# Mutating a minibinder against a phage tail tube protein

The target was a phage tail tube protein from Chitinophaga, possibly a single domain of it: MAKLKANDVGLFLNTGTTAVPVWKVLACLTATDIDLAVEELNGDSKCGIDREAGDVTWTGSFEGFFKLDPTSTEVSGENLLEIAQAKTKKEWKISNSDDSYYRAFTAYISSYNESAPYNEFVTFSGELNVSGTVATAPTP

The starting design was a 90-residue minibinder: SRLVLLTVRMKMRAPGDDDDDDAGGFSLTFTYRFPLEIPDDDDLEDEEVYEKLVEELAERFEIFLGLSPEFAEELAKAAMDLIYDFLESN

In silico complex, binder last:
């Protein structure tokens, strides 16, 4: 399968303000899979889509795990649970080093789940609710 | 015409290694939903209509998925073939 060309992309969270951003990298990502699915839209399933025929909608979801170890930290300095509980819209950015791949958007974590079983790992997952549009190029 | 919803899921992963106890894992999935209006059967036989639909979908893939033009066209052809097969089966 052909992969996205160029360097790995970074996932960044703005921990500053829109005017004075402080971008912290949360992860270095590589695209791995693209899946396609098709369904036909009927009257009952068209709710919401009929108003925006032709418009692309976008959602994001994440999942991960880190080792429970009192002597180490597994996630960057940001606590995803606190962000989700505050329901705070945050600015997110996914880009490579020269911005040839670039996605920027404002979103809050609309759902967040964590499991900390006795087995030394915390697993987590969540969904992003994107506000407005997704920018595909940096602002000049 | 018939209205379809094409769902494209693009998964991105941070390096994680099952053998490395110090490393964590992270993945991010983007789900794009493209509502598409597909012409009636009579128009679907027209290769020029097919090619135009592929071209338009490939452009949207470049914009929204950030794919190279060559890969976007390849993916758009696969998507249109899937759509045609789905519609002929239903």
């Amino acid at each position: 399968m052909a992969k996205l060309k160029a360097n790995d992309v970074g996932l960044f969270l703005n921990t500053g303000t829109t005017a004075v951003p402080v971008w912290k990298v949360l992860a270095c990502l590589t695209a791995t899979d693209i899946d396609l699915a098709v369904e036909e839209l009927n009257g009952d399933s068209k709710c919401g889509i009929d108003r925006e025929a032709g418009d692309v909608t976008w959602t994001g979801s994440f999942e991960g795990f880190f080792k429970l170890d009192p002597t180490s930290t597994e996630v960057s300095g940001e606590n995803l649970l606190e962000i989700a509980q505050a329901k705070t819209k945050k600015e997110w950015k996914i880009s490579n080093s020269d911005d040839s791949y670039y996605r920027a958007f404002t979103a809050y974590i609309s759902s967040y789940n964590e499991s900390a079983p006795y087995n030394e790992f915390v697993t987590f997952s969540g969904e992003l609710n994107v506000s407005g549009t997704v920018a595909t190029a940096p602002t000049p | 015409s018939r209205l379809v919803l094409l769902t494209v899921r693009m998964k991105m992963r941070a390096p994680g290694d099952d053998d490395d106890d110090d490393a964590g894992g992270f993945s991010l999935t983007f789900t794009y939903r493209f509502p598409l209006e597909i012409p009636d059967d009579d128009d679907l036989e027209d290769e020029e209509v097919y090619e135009k639909l592929v071209e338009e979908l490939a452009e949207r893939f470049e914009i929204f998925l950030g794919l190279s033009p060559e890969f976007a066209e390849e993916l758009a052809k696969a998507a249109m073939d899937l759509i045609y097969d789905f519609l002929e089966s239903n």

None of these binders was made or assayed, and all structures and binding effects are computed predictions.

The site lay along two target strands. The binder's first strand paired with target Thr30 to Leu41, and its second with target Thr57 to Phe65. Between them, binder side chains met hydrophobic target residues such as Leu29, Ile34, Trp58 and Phe62. The binder's second helix hydrogen-bonded to target Arg103, while its third covered target Ile34, Leu36 and Val38. Each trial mutated the working design, the best binder up to that point.

## Trial 1: Val4Ile, Lys11Ser, Phe26Tyr and Ile63Met

The complex bearing Val4Ile, Lys11Ser, Phe26Tyr and Ile63Met was predicted to be far looser than the starting one. Binder Ile4 gained contact with target Glu40, but Ser11 lost the bonds to target Thr32 and Glu63, and Met63 the bond to target Arg103. Binder Tyr26 left target Leu11, Leu29, Phe62 and Phe124, perhaps because its hydroxyl suited that nonpolar pocket poorly. No single mutation could be blamed.

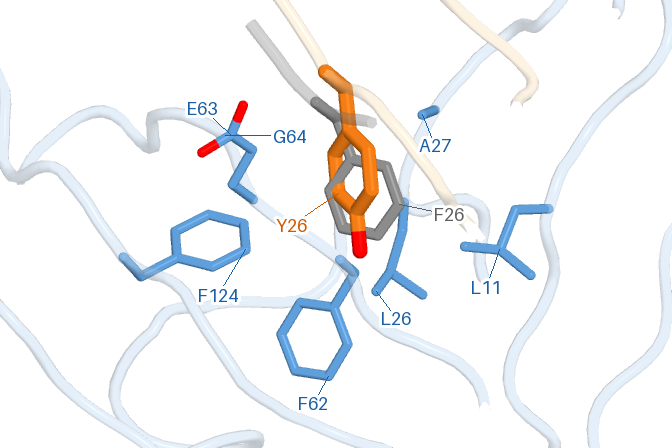
Phe26Tyr near target Leu11, Ala27, Phe62 and Phe124, with the old side chain gray, the new one orange and target residues blue. The close-ups each come from a single predicted structure, whose polar contacts are dashed; the text counts only contacts that most of the models share.

## Trial 2: Arg9Gln

Computed binding was essentially unaltered by Arg9Gln, which was not kept. Either residue paired with target Asp35 through the backbone, so the positive charge on this first-strand position appeared dispensable.

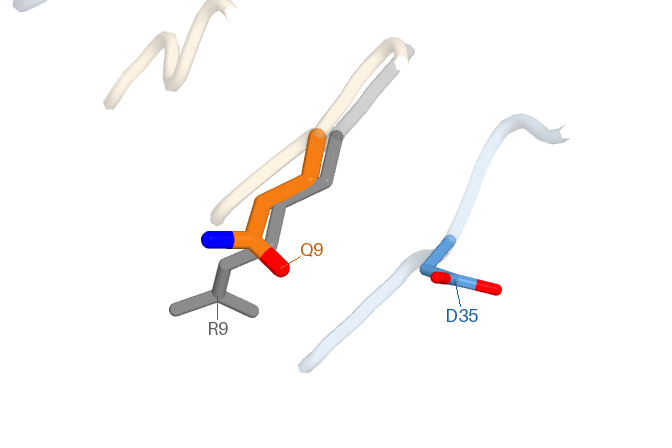
Arg9Gln beside target Asp35.

## Trial 3: Lys11Arg

Lys11Arg seemed to leave predicted affinity higher, and it entered the working design. Like the lysine, binder Arg11 hydrogen-bonded to target Thr32 and Asp33 and formed a salt bridge with target Glu63. The unchanged contacts did not explain the gain, although arginine's broad guanidinium group may engage carboxylates better.

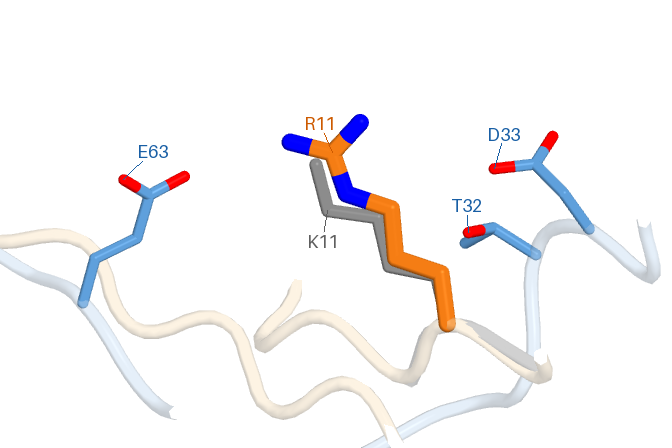
Lys11Arg with target Thr32, Asp33 and Glu63.

## Trial 4: Pro35Val

With Pro35Val, the modelled complex was likely looser than with the working design. Proline, at the end of the binder's second strand, had rested on target Asp55. Valine, which has a free backbone NH, paired with target Gly54 and Asp55 and reached target Leu41, Glu52 and Ala53. Binder Val4 lost target Val38, but the contacts offered no clear reason for the decline.

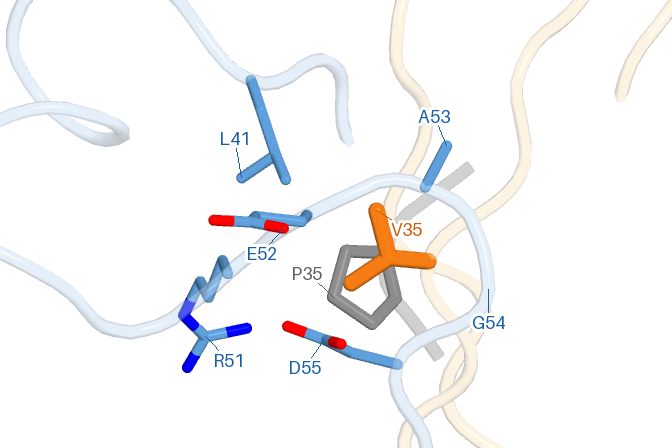
Pro35Val with target Leu41 and Arg51 to Asp55.

## Trial 5: Arg60Ala

Weaker binding was computed for Arg60Ala. The arginine, in the binder's second helix, had only grazed target Asp55 and Val56, and alanine made no lasting contact. Binder Arg11 also lost its bonds to target Thr32, suggesting an indirect effect on strand pairing.

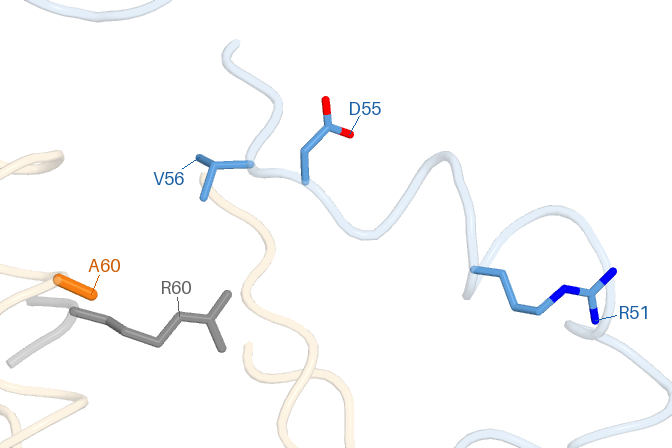
Arg60Ala near target Arg51, Asp55 and Val56.

## Trial 6: Met10Gln, Arg11Lys, Asp17Ser and Pro35Val

Together, Met10Gln, Arg11Lys, Asp17Ser and Pro35Val appeared to lower predicted affinity. Binder Gln10 exchanged contact with target Leu4 for a hydrogen bond to target Arg103, and Lys11 lacked the bonds to target Thr32. Binder Val35 again extended the strand pairing, while loop position 17 stayed clear of the target. Reversing the earlier arginine mutation plausibly contributed.

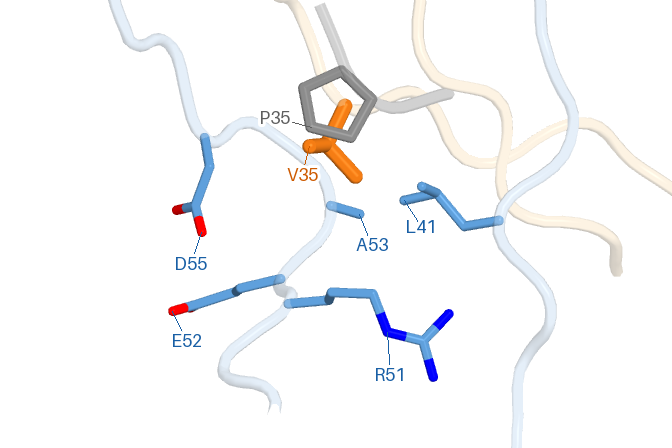
Pro35Val near target Leu41, Glu52, Ala53 and Asp55.

## Trial 7: Val8Thr, Tyr32Leu, Arg33Thr and Phe86Val

The binder bearing Val8Thr, Tyr32Leu, Arg33Thr and Phe86Val formed a tighter predicted complex and became the working design. Its Leu32 lay against target Val56 and Trp58, where tyrosine had by then touched only Trp58. Binder Thr8 kept contact with target Leu36, and Thr33 kept the pairing with target Thr57. In the third helix, Val86 held target Val38 but gave up target Glu39 and Glu40. Leucine's fit and threonine's preference for strands may have helped, but neither was isolated.

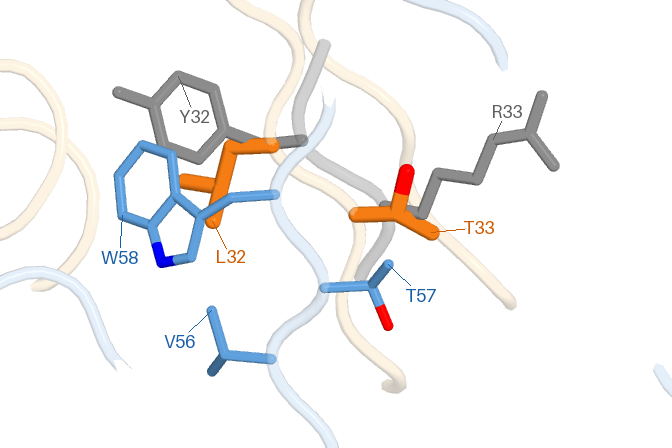
Tyr32Leu and Arg33Thr with target Val56, Thr57 and Trp58.

## Trial 8: Leu3Arg

The computation gave much weaker binding for Leu3Arg. Leucine, early in the binder's first strand, had nestled against target Leu41, Lys46 and Ile49, whereas arginine retained only Leu41. A positive charge probably sat badly on this hydrophobic patch beside a lysine.

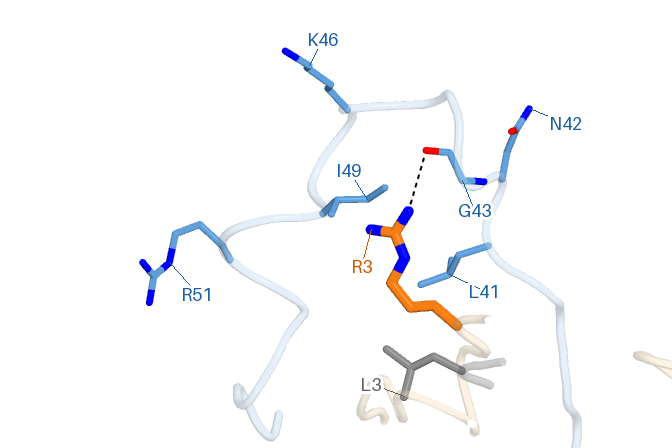
Leu3Arg among target Leu41, Lys46, Ile49 and Arg51.

## Trial 9: Met12Gln, Ile63Lys, Gly66Asp and Phe71Met

It would seem that Met12Gln, Ile63Lys, Gly66Asp and Phe71Met left predicted affinity far lower. Binder Gln12 stayed on target Leu29 and gained a hydrogen bond to target Tyr101. However, binder Lys63 lost the bond to target Arg103, Asp66 the backbone pairing with target Lys5, and Met71 the contact with target Ile34. The helices and their connecting loop had apparently loosened their hold, although the responsible mutation was unresolved.

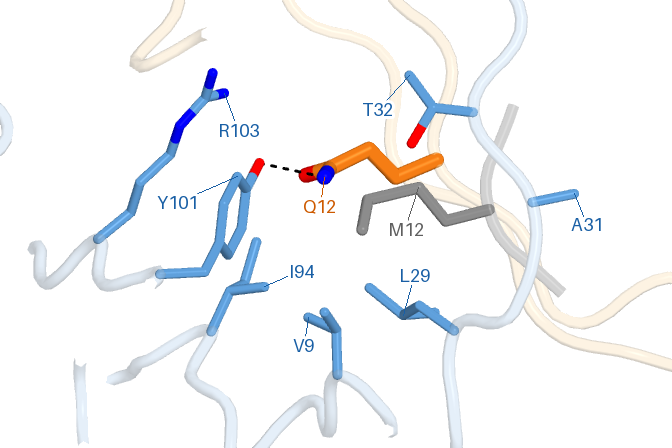
Met12Gln near target Leu29, Thr32 and Tyr101.

## Trial 10: Pro35Val

On the updated working design, Pro35Val gave a modelled complex that was likely no different, and it was not kept. Valine again paired with target Gly54 and Asp55, but it lost proline's contact with target Ile49, and binder Leu3 lost target Lys46 and Ile49. The added pairing may have been offset by disturbed packing nearby.

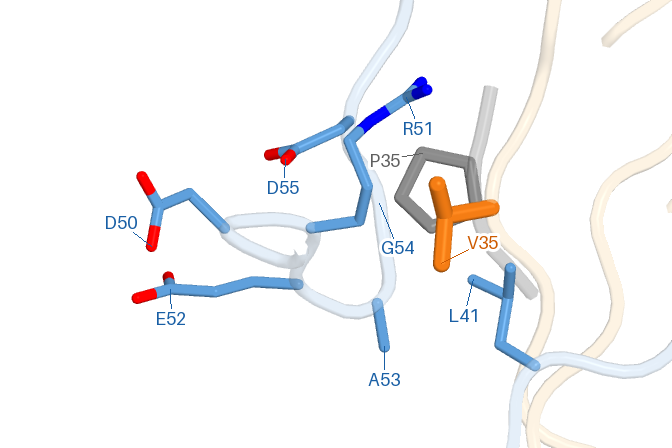
Pro35Val with target Leu41 and Asp50 to Asp55.

## Trial 11: Met10Ile, Thr33Pro, Leu67Ile and Val86Phe

Much weaker binding was computed for Met10Ile, Thr33Pro, Leu67Ile and Val86Phe combined. Binder Ile10 lost methionine's contacts with target Leu4, Ala31 and Ile34. Binder Pro33 no longer paired with target Thr57, as expected of a residue lacking a backbone NH. Binder Ile67 moved from target Ile34 to Leu4, and Phe86 regained target Glu39 and Glu40. The two strand mutations were the likeliest causes, though not separated here.

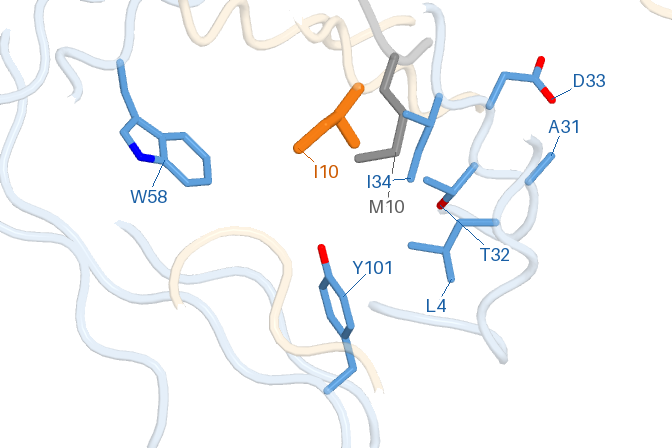
Met10Ile near target Leu4, Ala31 and Ile34.

## Trial 12: Thr7Leu

Thr7Leu appeared to reduce predicted affinity. Backbone pairing with target Ala37 persisted, and leucine added no packing, while binder Met10 lost target Leu4 and binder Leu65 lost target Trp58. The β-branched threonine may have held the first strand in better shape.

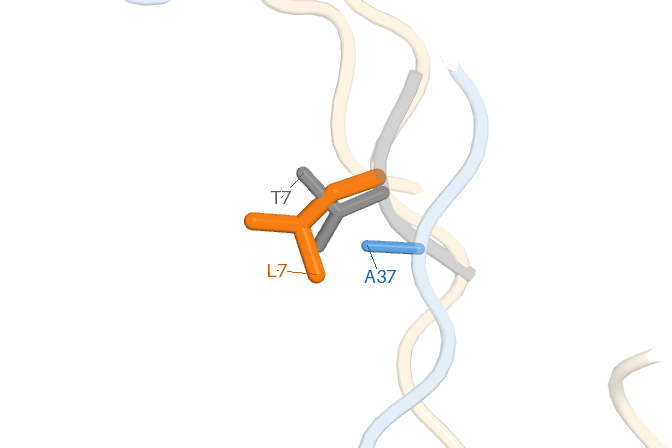
Thr7Leu beside target Ala37.

## Trial 13: Leu5Gln

The complex with Leu5Gln was expected to be looser than that of the working design. Both residues paired with target Glu39 and lay against target Leu41, so the contacts did not account for the difference. A polar amide was presumably a poorer partner for that leucine.

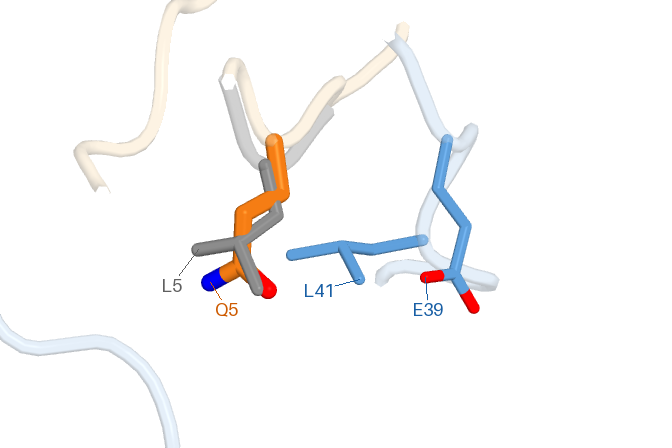
Leu5Gln with target Glu39 and Leu41.

## Trial 14: Gly25His, Phe30Met, Leu75Phe and Asn90Gln

Computed binding was about the same with Gly25His, Phe30Met, Leu75Phe and Asn90Gln, and the set was not adopted. Binder His25 added packing against target Phe65, and Met30 reached target Gly60 as well as Trp58 and Phe105. Binder Phe75 kept target Ile34 and Leu36, while terminal Gln90 lost the hydrogen bond to target Glu40. Gains and losses may have cancelled.

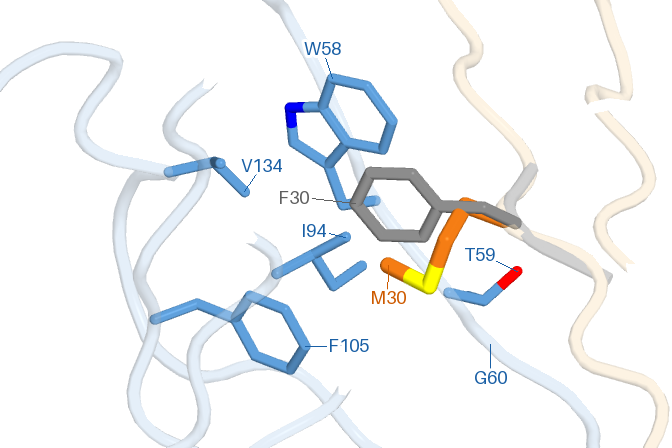
Phe30Met near target Trp58, Gly60 and Phe105.

## Trial 15: Met10Gln

Alone, Met10Gln seemed to leave predicted affinity far lower. Glutamine kept target Ile34 and hydrogen-bonded to target Tyr101 and Arg103, but lost target Leu4 and Ala31. The backbones of binder Glu62 and Ile63 released target Arg103, although binder Leu65 picked it up. The amide probably both weakened hydrophobic packing and competed with the second helix for that arginine.

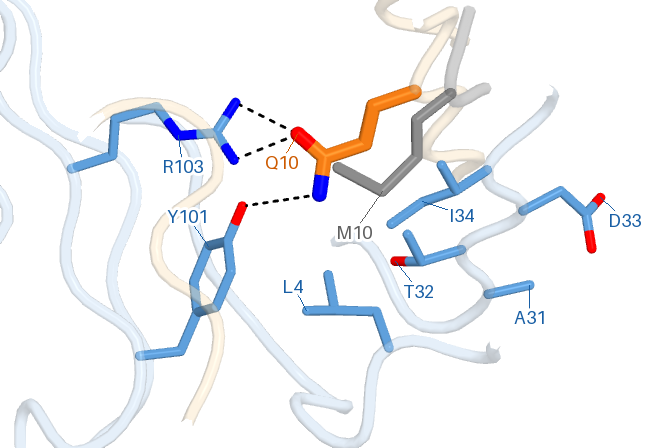
Met10Gln among target Leu4, Ala31, Ile34, Tyr101 and Arg103.

## Trial 16: Leu3Lys, Val4Ala, Arg13Tyr and Phe34Thr

The complex bearing Leu3Lys, Val4Ala, Arg13Tyr and Phe34Thr was predicted to be far looser, and the binder could not be placed reliably, leaving its new contacts unknown. Previously, binder Leu3 had covered the patch around target Leu41, Val4 had touched target Val38 and Glu40, Arg13 target Thr30 and Thr32, and Phe34 target Val56. The result was consistent with position 3 tolerating positive charge poorly, without isolating that effect.

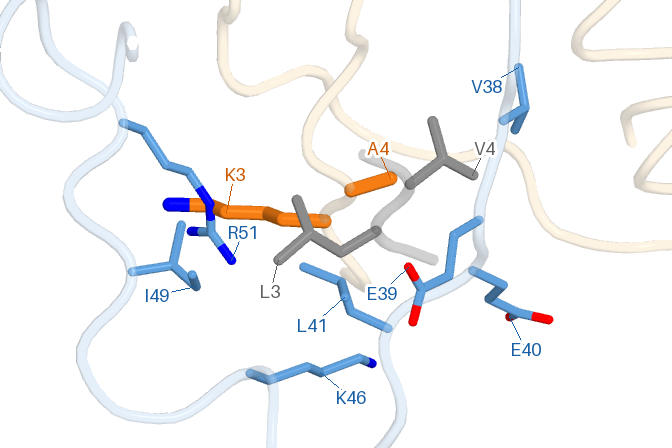
Leu3Lys and Val4Ala, laid onto the earlier design's pose, near target Val38 to Leu41, Lys46 and Ile49.

## Trial 17: Phe30Met

Tighter binding was computed for Phe30Met alone, and it was carried forward. Methionine, in the binder's second strand, met target Trp58 and Phe105 just as phenylalanine had. Binder Met12 gained target Thr30 and Ala31, while Met10 lost target Leu4 and Ala31. A flexible side chain may have fitted the aromatic pocket more easily, a benefit possibly masked by the accompanying mutations in trial 14.

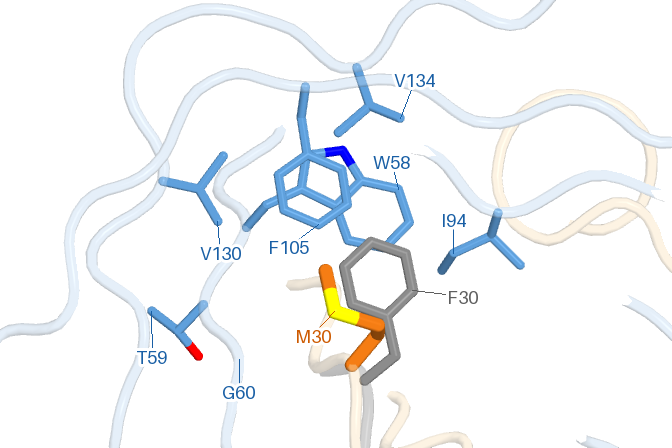
Phe30Met with target Trp58, Ile94 and Phe105.

## The resulting design

The best design carried Val8Thr, Lys11Arg, Phe30Met, Tyr32Leu, Arg33Thr and Phe86Val. Its interface was modelled with confidence, and its predicted binding was far better than at the start.

Its sequence was: SRLVLLTTRMRMRAPGDDDDDDAGGFSLTMTLTFPLEIPDDDDLEDEEVYEKLVEELAERFEIFLGLSPEFAEELAKAAMDLIYDVLESN

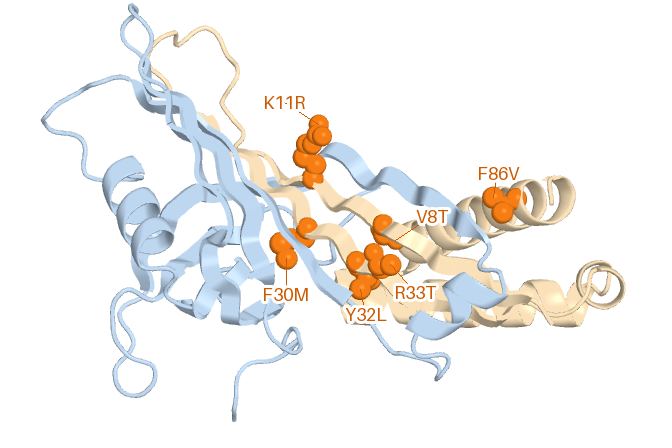
The whole final complex, with the target pale blue, the binder pale orange and side chains that differ from the start as orange spheres.

## What the target wants from a binder

The predictions favored two binder strands paired with target Thr30 to Leu41 and Thr57 to Phe65, supported by hydrophobic side chains. These were leucines at binder positions 3 and 5 against target Leu41, Met10 against target Ile34, and Met30 against target Trp58 and Phe105. Binder Phe26 in the pocket around target Phe62 and Leu32 against target Val56 and Trp58 also belonged to the best design, though they were varied only in groups.

Among polar residues, the models preferred arginine to lysine at binder position 11, near target Asp33 and Glu63, and favored keeping binder Thr7 and Arg60. Binder position 9 accepted glutamine. Throughout the retained designs, the second helix offered its backbone to target Arg103, and the third covered target Ile34, Leu36 and Val38.

The predictions argued against positive charge at binder position 3, glutamine at 5 or 10 and, less directly, proline within a paired strand. Extra hydrogen bonds were no assurance of better predicted binding: Pro35Val and Met10Gln both supplied them, and neither improved the design.